# Design review: a minibinder against an Alcanivoracaceae transcription activator effector binding protein

The target is a transcription activator effector binding protein from Alcanivoracaceae.

Target sequence: MTEPRVVKQPGRIIAGIQIRTSNELEMRPDDARIPRLWQSFESEKLNEVIPDKAAGSPVYGVYTEYSNGVDGEYSVLAGVEVTDEAKVPEDYVTAVLNAGDYLVFEGQGQLDKIVPETWARVWAYFESADAPERTFETDYEIYESTDKVTLYVGIR

Starting minibinder sequence: SKDIVLKVKIFFDLVSDLKDILGIEDPFFRFISAIQAFAYEKRFFEDAREKFGDGVDDPEVLEKLLEENPEAKKQAIDLLYEYYQEYLRNQ

Here is the predicted structure of the unmutated complex.
Amino acid sequence: MTEPRVVKQPGRIIAGIQIRTSNELEMRPDDARIPRLWQSFESEKLNEVIPDKAAGSPVYGVYTEYSNGVDGEYSVLAGVEVTDEAKVPEDYVTAVLNAGDYLVFEGQGQLDKIVPETWARVWAYFESADAPERTFETDYEIYESTDKVTLYVGIR
Amino acid sequence: SKDIVLKVKIFFDLVSDLKDILGIEDPFFRFISAIQAFAYEKRFFEDAREKFGDGVDDPEVLEKLLEENPEAKKQAIDLLYEYYQEYLRNQ
């Protein structure tokens, strides 16, 4: 398997809509919150209507505010990059993607298949004792096109 | 581990089969986050254990069963269809 690359990323400001959830809640359709988050993002056309969207911004899925790594609660924000947080209406939530080192994982193909398969490669990689330690500060997905996803996983 | 990569592959191959059978492009199939995908995958393997027996906790056993037994594959697809119907009721 190809070794994932390490990249340095600047801080970024992502604006959109956010929910709080956990893997336990997401196991059950009646309790799951992530599908409704993305449904709202699409139905409200947030990719198009969020003010101060940075030119050429992809759609972001941002994972933040981890309470206990993979076992706890976390926040999910569906949004786009903005250039000036002060210009974003208070109706939207903003998150700051931490500047730092990230492992990058890329997937190409049918999105509803390659997104989970790309995350599975992340999980498999971090099972190795040789893997760097995850920060659990900010992790994110970038949807660059209708058939490509890039995952950025924060590392120490 | 190989187990999580294979489990995800089995699950999403079945999701792709269901999508082809239904002929639809529903947000359920497009906007599932990777975290939610693993939650549905975990639920699927629990339901598969109940339906096919404890041996399918090993994803290689399940993969072989689905390849060799058309009725088992149909039953696995039916489980995913139930999840989709639950999703629709919550919209």

Nothing here rests on measurement: all structures and outcomes are computed predictions.

## 1. A39W+N90K

A39W+N90K leaves the design a weaker predicted binder than the starting sequence, which remains the current lead. In that lead, A39 on binder helix 2 rests against target E26 and M27, while N90 on helix 4 hydrogen-bonds to target P29, D30 and R36. The variant cannot be placed reliably on the target. Tryptophan may be too bulky for the alanine's site, or lysine may disrupt the hydrogen bonds, but the effects cannot be separated.

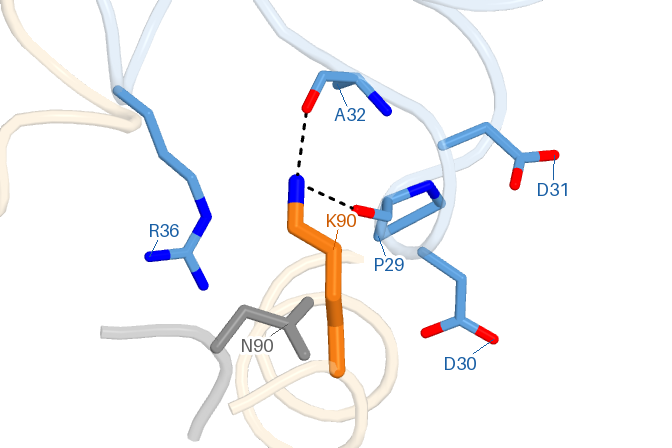
Binder N90K near target P29, D30 and R36, with the old side chain gray, the new one orange and target residues blue. Dashes in these pictures mark polar contacts in a single prediction; the text counts only contacts that most of the models share.

## 2. S1N+A39Y

For the binder carrying S1N+A39Y, predicted association with the target is disfavored relative to the current lead. The backbone of binder S1 originally hydrogen-bonds to target E127, and the variant gives no dependable pose to compare. This is another setback involving a large aromatic at binder position 39, which suggests crowding near target E26 and M27, although S1N may contribute.

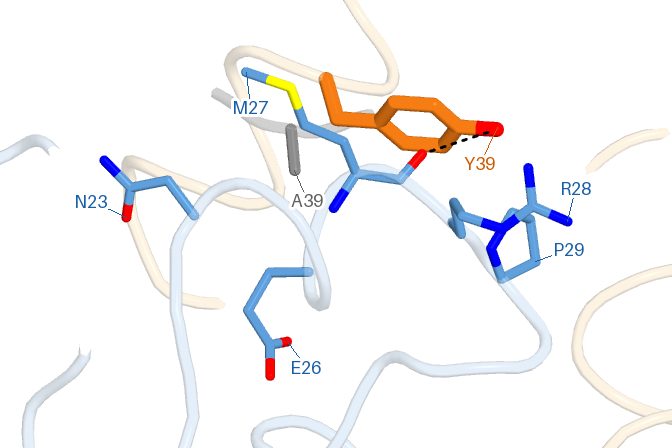
Binder A39Y beside target E26, M27 and P29.

## 3. I32Y+A39V

The I32Y+A39V variant is set against the current lead, and its modelled binding is about the same. Binder I32 only grazes target V115, whereas Y32 lies against target W38 and Y143 and hydrogen-bonds to E42. Meanwhile, binder F31 loses target W38 and E42, so one aromatic may simply displace another. Binder V39 keeps the contact with target M27 but not E26. Neither mutation is kept.

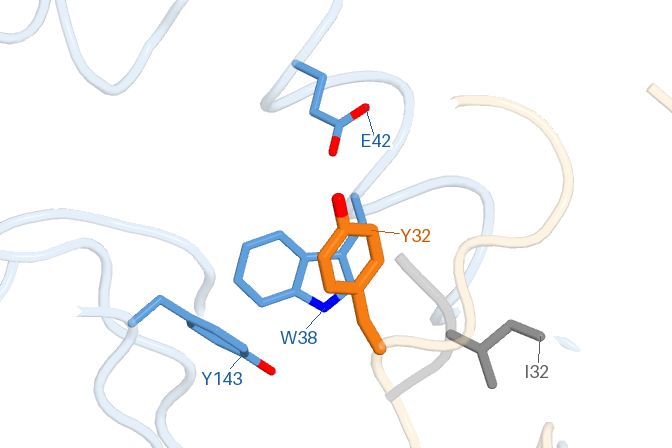
Binder I32Y with target W38, E42 and Y143.

## 4. F29K+D78N

In silico, the affinity of F29K+D78N improves greatly, and this variant becomes the current lead. Binder F29 only brushes target D112, and neither K29 nor either residue at binder position 78 holds a lasting contact.

The binder does, however, shift on the target. Binder I4 gives up target W123 and gains A120, binder S16 meets target K113, and binder F28 reaches target E42. Binder F31 and A34 lose target E42 and W119, respectively. Replacing a little-used hydrophobic ring with a charged side chain may favor this new seating, but direct contacts do not explain the gain, and neither mutation can be credited alone.

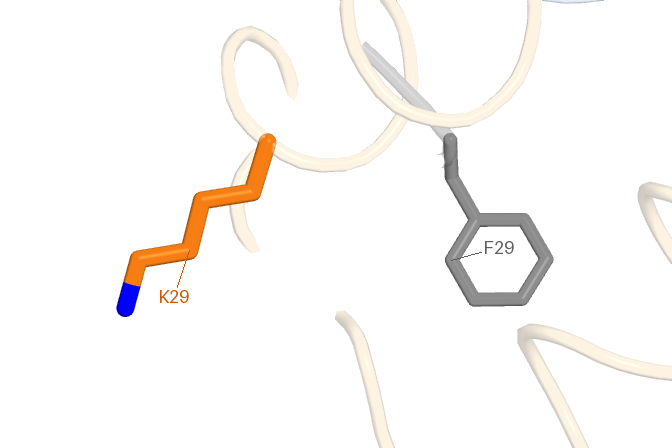
Binder F29K, with the old binder laid onto the new pose and no target residue close enough to draw.

## 5. S1A

S1A leaves the design a much weaker predicted binder than the current lead. The backbone hydrogen bond to target E127 disappears, and farther away binder F31 loses target V115 and binder I32 loses target Q39. Alanine offers the same backbone, so the effect is probably indirect. Serine often caps the start of a helix and may hold this terminus in position.

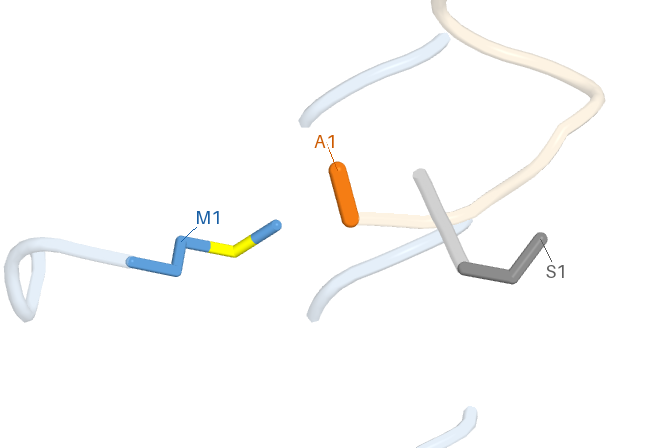
Binder S1A near target M1, with the old binder laid onto the new pose.

## 6. I32L

For the binder carrying I32L, computed association is strongly disfavored relative to the current lead. In the shifted pose, binder I32 sits against target W38 and Q39, and leucine retains only Q39. Binder I4 also loses target A120, and new contacts from binder F12 to target K113 and binder S16 to target Q110 do not appear to compensate. The two side chains are isomers, so shape is the likely cause: isoleucine's branch near the backbone may fit the tryptophan better.

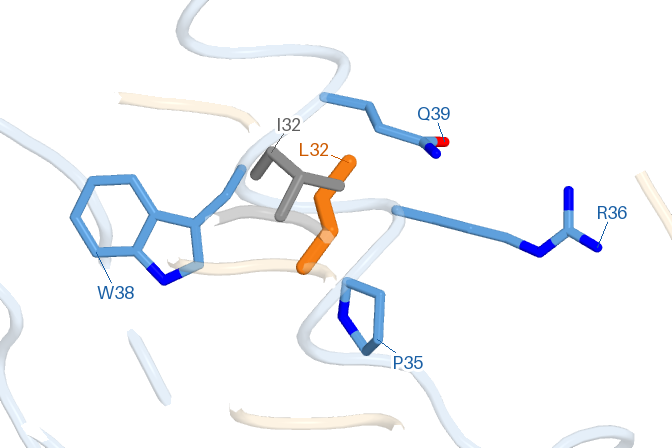
Binder I32L with target P35, W38 and Q39.

## 7. D13H+F31I

Set against the current lead, D13H+F31I shows far inferior predicted binding. Binder D13 forms a salt bridge with target K113, and binder F31 nestles among target W38, V115 and Y143. Neither replacement maintains a contact, the binder moves, and its I35 comes away from target W38. Isoleucine plausibly lacks the reach and flat face that this aromatic patch suits, though the histidine may share the responsibility.

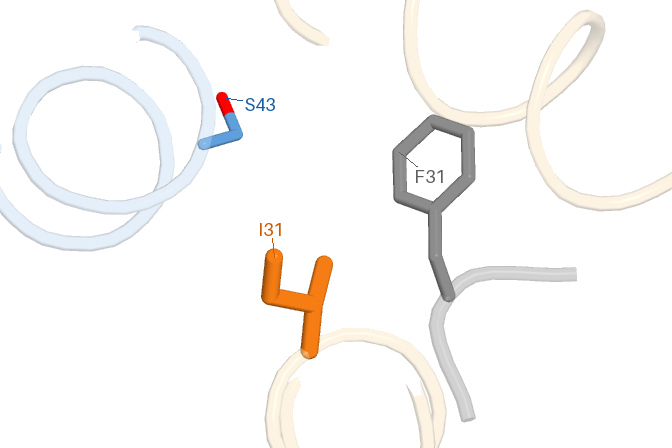
Binder F31I near target S43, with the old binder laid onto the new pose.

## 8. A34S+F38A

In silico, the affinity of A34S+F38A declines sharply relative to the current lead. In the lead, binder A34 lies against target D112 and binder F38 against target W123, while the variant has no trustworthy placement. Removing a ring that covers a tryptophan is a likely cost. Serine is also less favorable than alanine within a helix, so either mutation could matter.

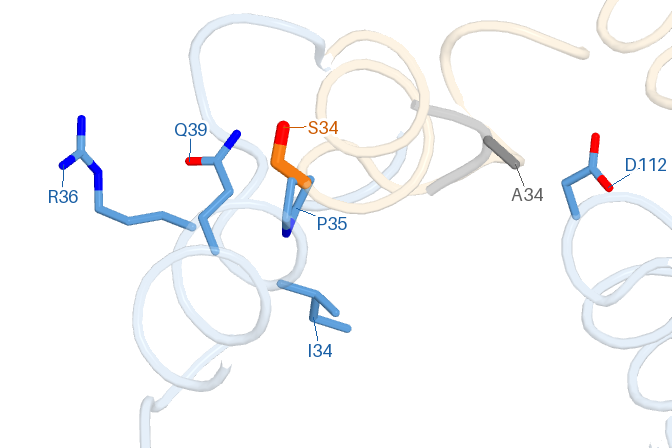
Binder A34S near target I34, P35 and D112, with the variant laid onto the earlier design's pose.

## 9. I4F+A39P

I4F+A39P leaves the design a weaker predicted binder than the current lead. Binder F4 keeps target A120 and adds W123, and binder position 39 trades target M27 for R28 while staying on P29. Binder K9, S16 and F31 also pick up target E117, D112 and L111, respectively. These contacts do not explain the decline, and they show that a busier interface need not fare better.

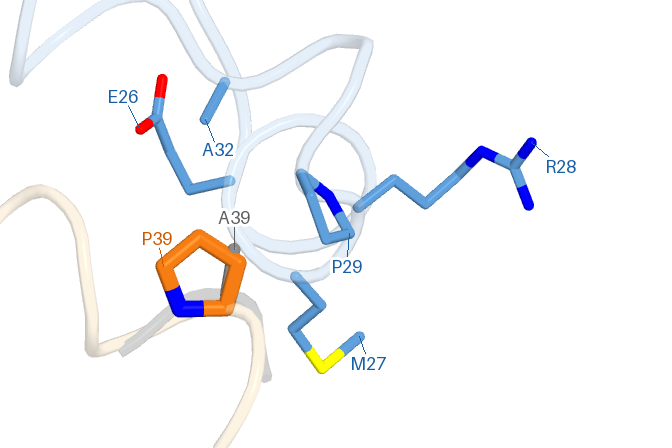
Binder A39P beside target M27, R28 and P29.

## 10. D13N

For the binder carrying D13N, predicted association is on par with the current lead, which stays unchanged. Binder D13 pairs with target K113 but also sits near the like-charged target E117. Neutral asparagine only skims both, and binder K9 gains contact with target E117. The lost attraction and relieved repulsion may cancel. The salt bridge thus looks dispensable, which points toward F31I in variant 7, although histidine is not tested alone.

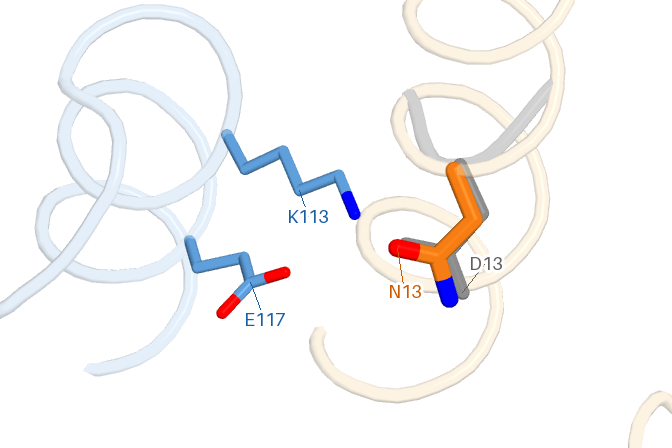
Binder D13N with target K113 and E117.

## 11. K9Y+I35R

The K9Y+I35R variant is set against the current lead, and its modelled binding is far inferior. In the lead, binder K9 hardly reaches target E117, whereas binder I35 lies against target I34, P35 and W38. No reliable pose emerges for the variant. A long, charged arginine probably suits that nonpolar patch poorly, but a cost from the tyrosine cannot be excluded.

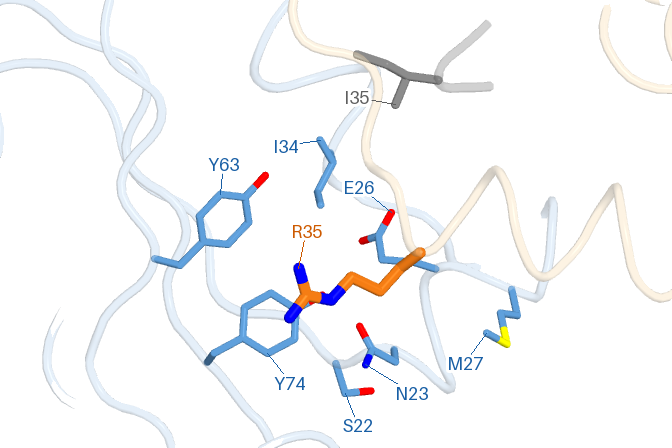
Binder I35R near target I34, Y63 and Y74, with the variant laid onto the earlier design's pose.

## 12. A39P

In silico, the affinity of A39P is on par with the current lead, and the lead is retained. Proline keeps target P29 and exchanges M27 for A32, while binder I32 loses target Q39. A compact ring seems tolerated here. Because variant 9 comes from the same lead, its decline can now be traced to adding I4F, at least alongside this proline.

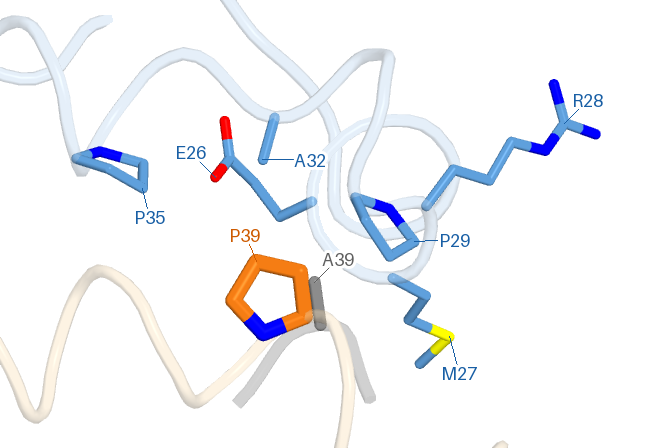
Binder A39P with target M27, P29 and A32.

## 13. K19A

K19A leaves the design a stronger predicted binder, and it joins F29K+D78N in the current lead. Binder K19 forms a salt bridge with target D112 in the starting design, but by this stage it has no persistent partner, and neither does alanine. The visible gain is a hydrogen bond from nearby binder S16 to target D112. Alanine may stabilize helix 1 or leave room for that bond.

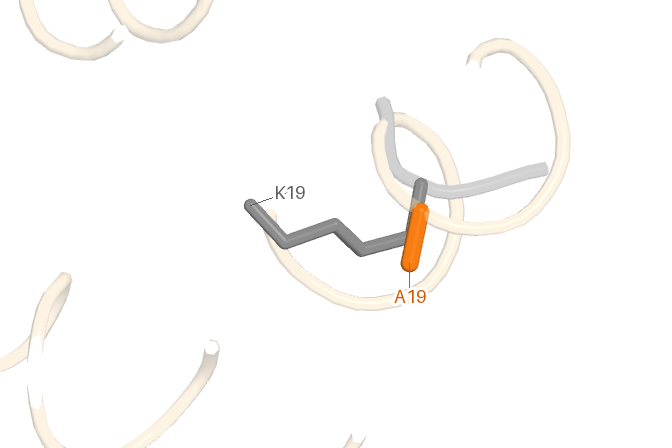
Binder K19A, with no target residue close enough to draw.

## 14. F12W+I32Q

For the binder carrying F12W+I32Q, computed association is heavily disfavored relative to the current lead. The lead places binder F12 on target P116 and binder I32 on target W38 and Q39, but the variant's pose is too uncertain to read. Polar glutamine probably sacrifices the fit that leucine also fails to supply, and the larger tryptophan may add crowding.

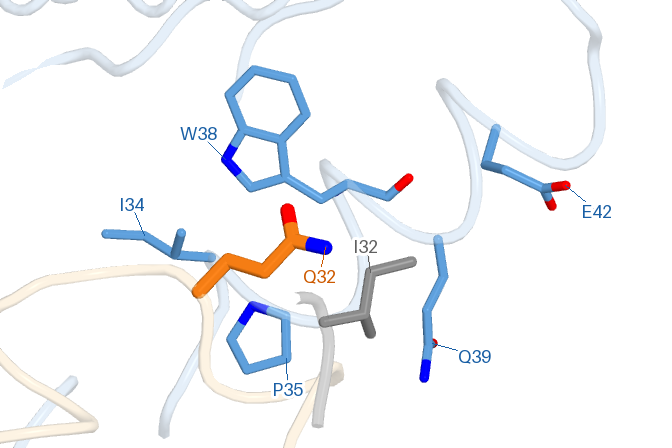
Binder I32Q near target W38, Q39 and E42, with the variant laid onto the earlier design's pose.

## 15. I35T+A39P

Set against the current lead, I35T+A39P shows superior predicted binding, and both mutations are kept. Binder T35 retains target P35 but releases I34 and W38, and binder P39 adds target A32 to the existing P29 contact. Elsewhere, binder F28 gains target F41 and V59, binder I32 gains target E42, and binder Q36 loses target P35.

The smaller threonine may let helix 2 settle so that binder F28 reaches more hydrophobic surface. The neutral result for A39P alone hints that I35T matters, but that result comes from an earlier lead, so the credit belongs to the pair.

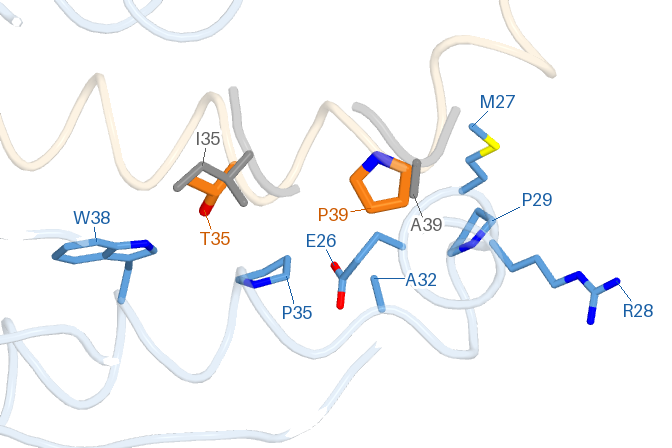
Binder I35T+A39P with target P29, A32, P35 and W38.

## The resulting design and what the target favors

The best design is variant 15, which carries K19A+F29K+I35T+A39P+D78N. It is predicted to bind far better than the starting design, and its interface is modelled with confidence.

Final sequence: SKDIVLKVKIFFDLVSDLADILGIEDPFKRFISATQAFPYEKRFFEDAREKFGDGVDDPEVLEKLLEENPEAKKQAINLLYEYYQEYLRNQ

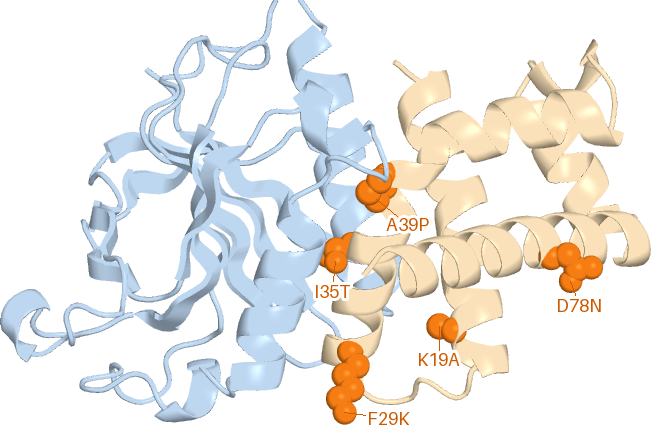
The whole final complex, with the target pale blue, the binder pale orange and side chains that differ from the start as orange spheres.

The predictions favor a hydrophobic face on binder helix 2, centered on target W38. Aromatic binder F28 and F31 both touch that tryptophan, the former extending to target F41 and V59 and the latter to target V115 and Y143. Isoleucine is the preferred shape at binder position 32, and binder F38 covers target W123. Compact residues suit binder positions 35 and 39, with threonine and proline the best pairing tried. Binder R30 supplies a positive charge opposite target D112, though it is never varied.

Along helix 1, the favored design keeps binder S1 by target E127, aliphatic binder I4, V5 and V8 around target A120, and binder F12 on target P116. Binder position 13 accepts aspartate or asparagine. Positions without direct contacts matter too, as K19A and the F29K+D78N pair show.

The predictions argue most directly against S1A, I32L and, alongside A39P, I4F. With less certainty, since these appear only in paired mutations, they also disfavor removing the rings at binder positions 31 and 38, or placing glutamine at 32, arginine at 35 or a large aromatic at 39.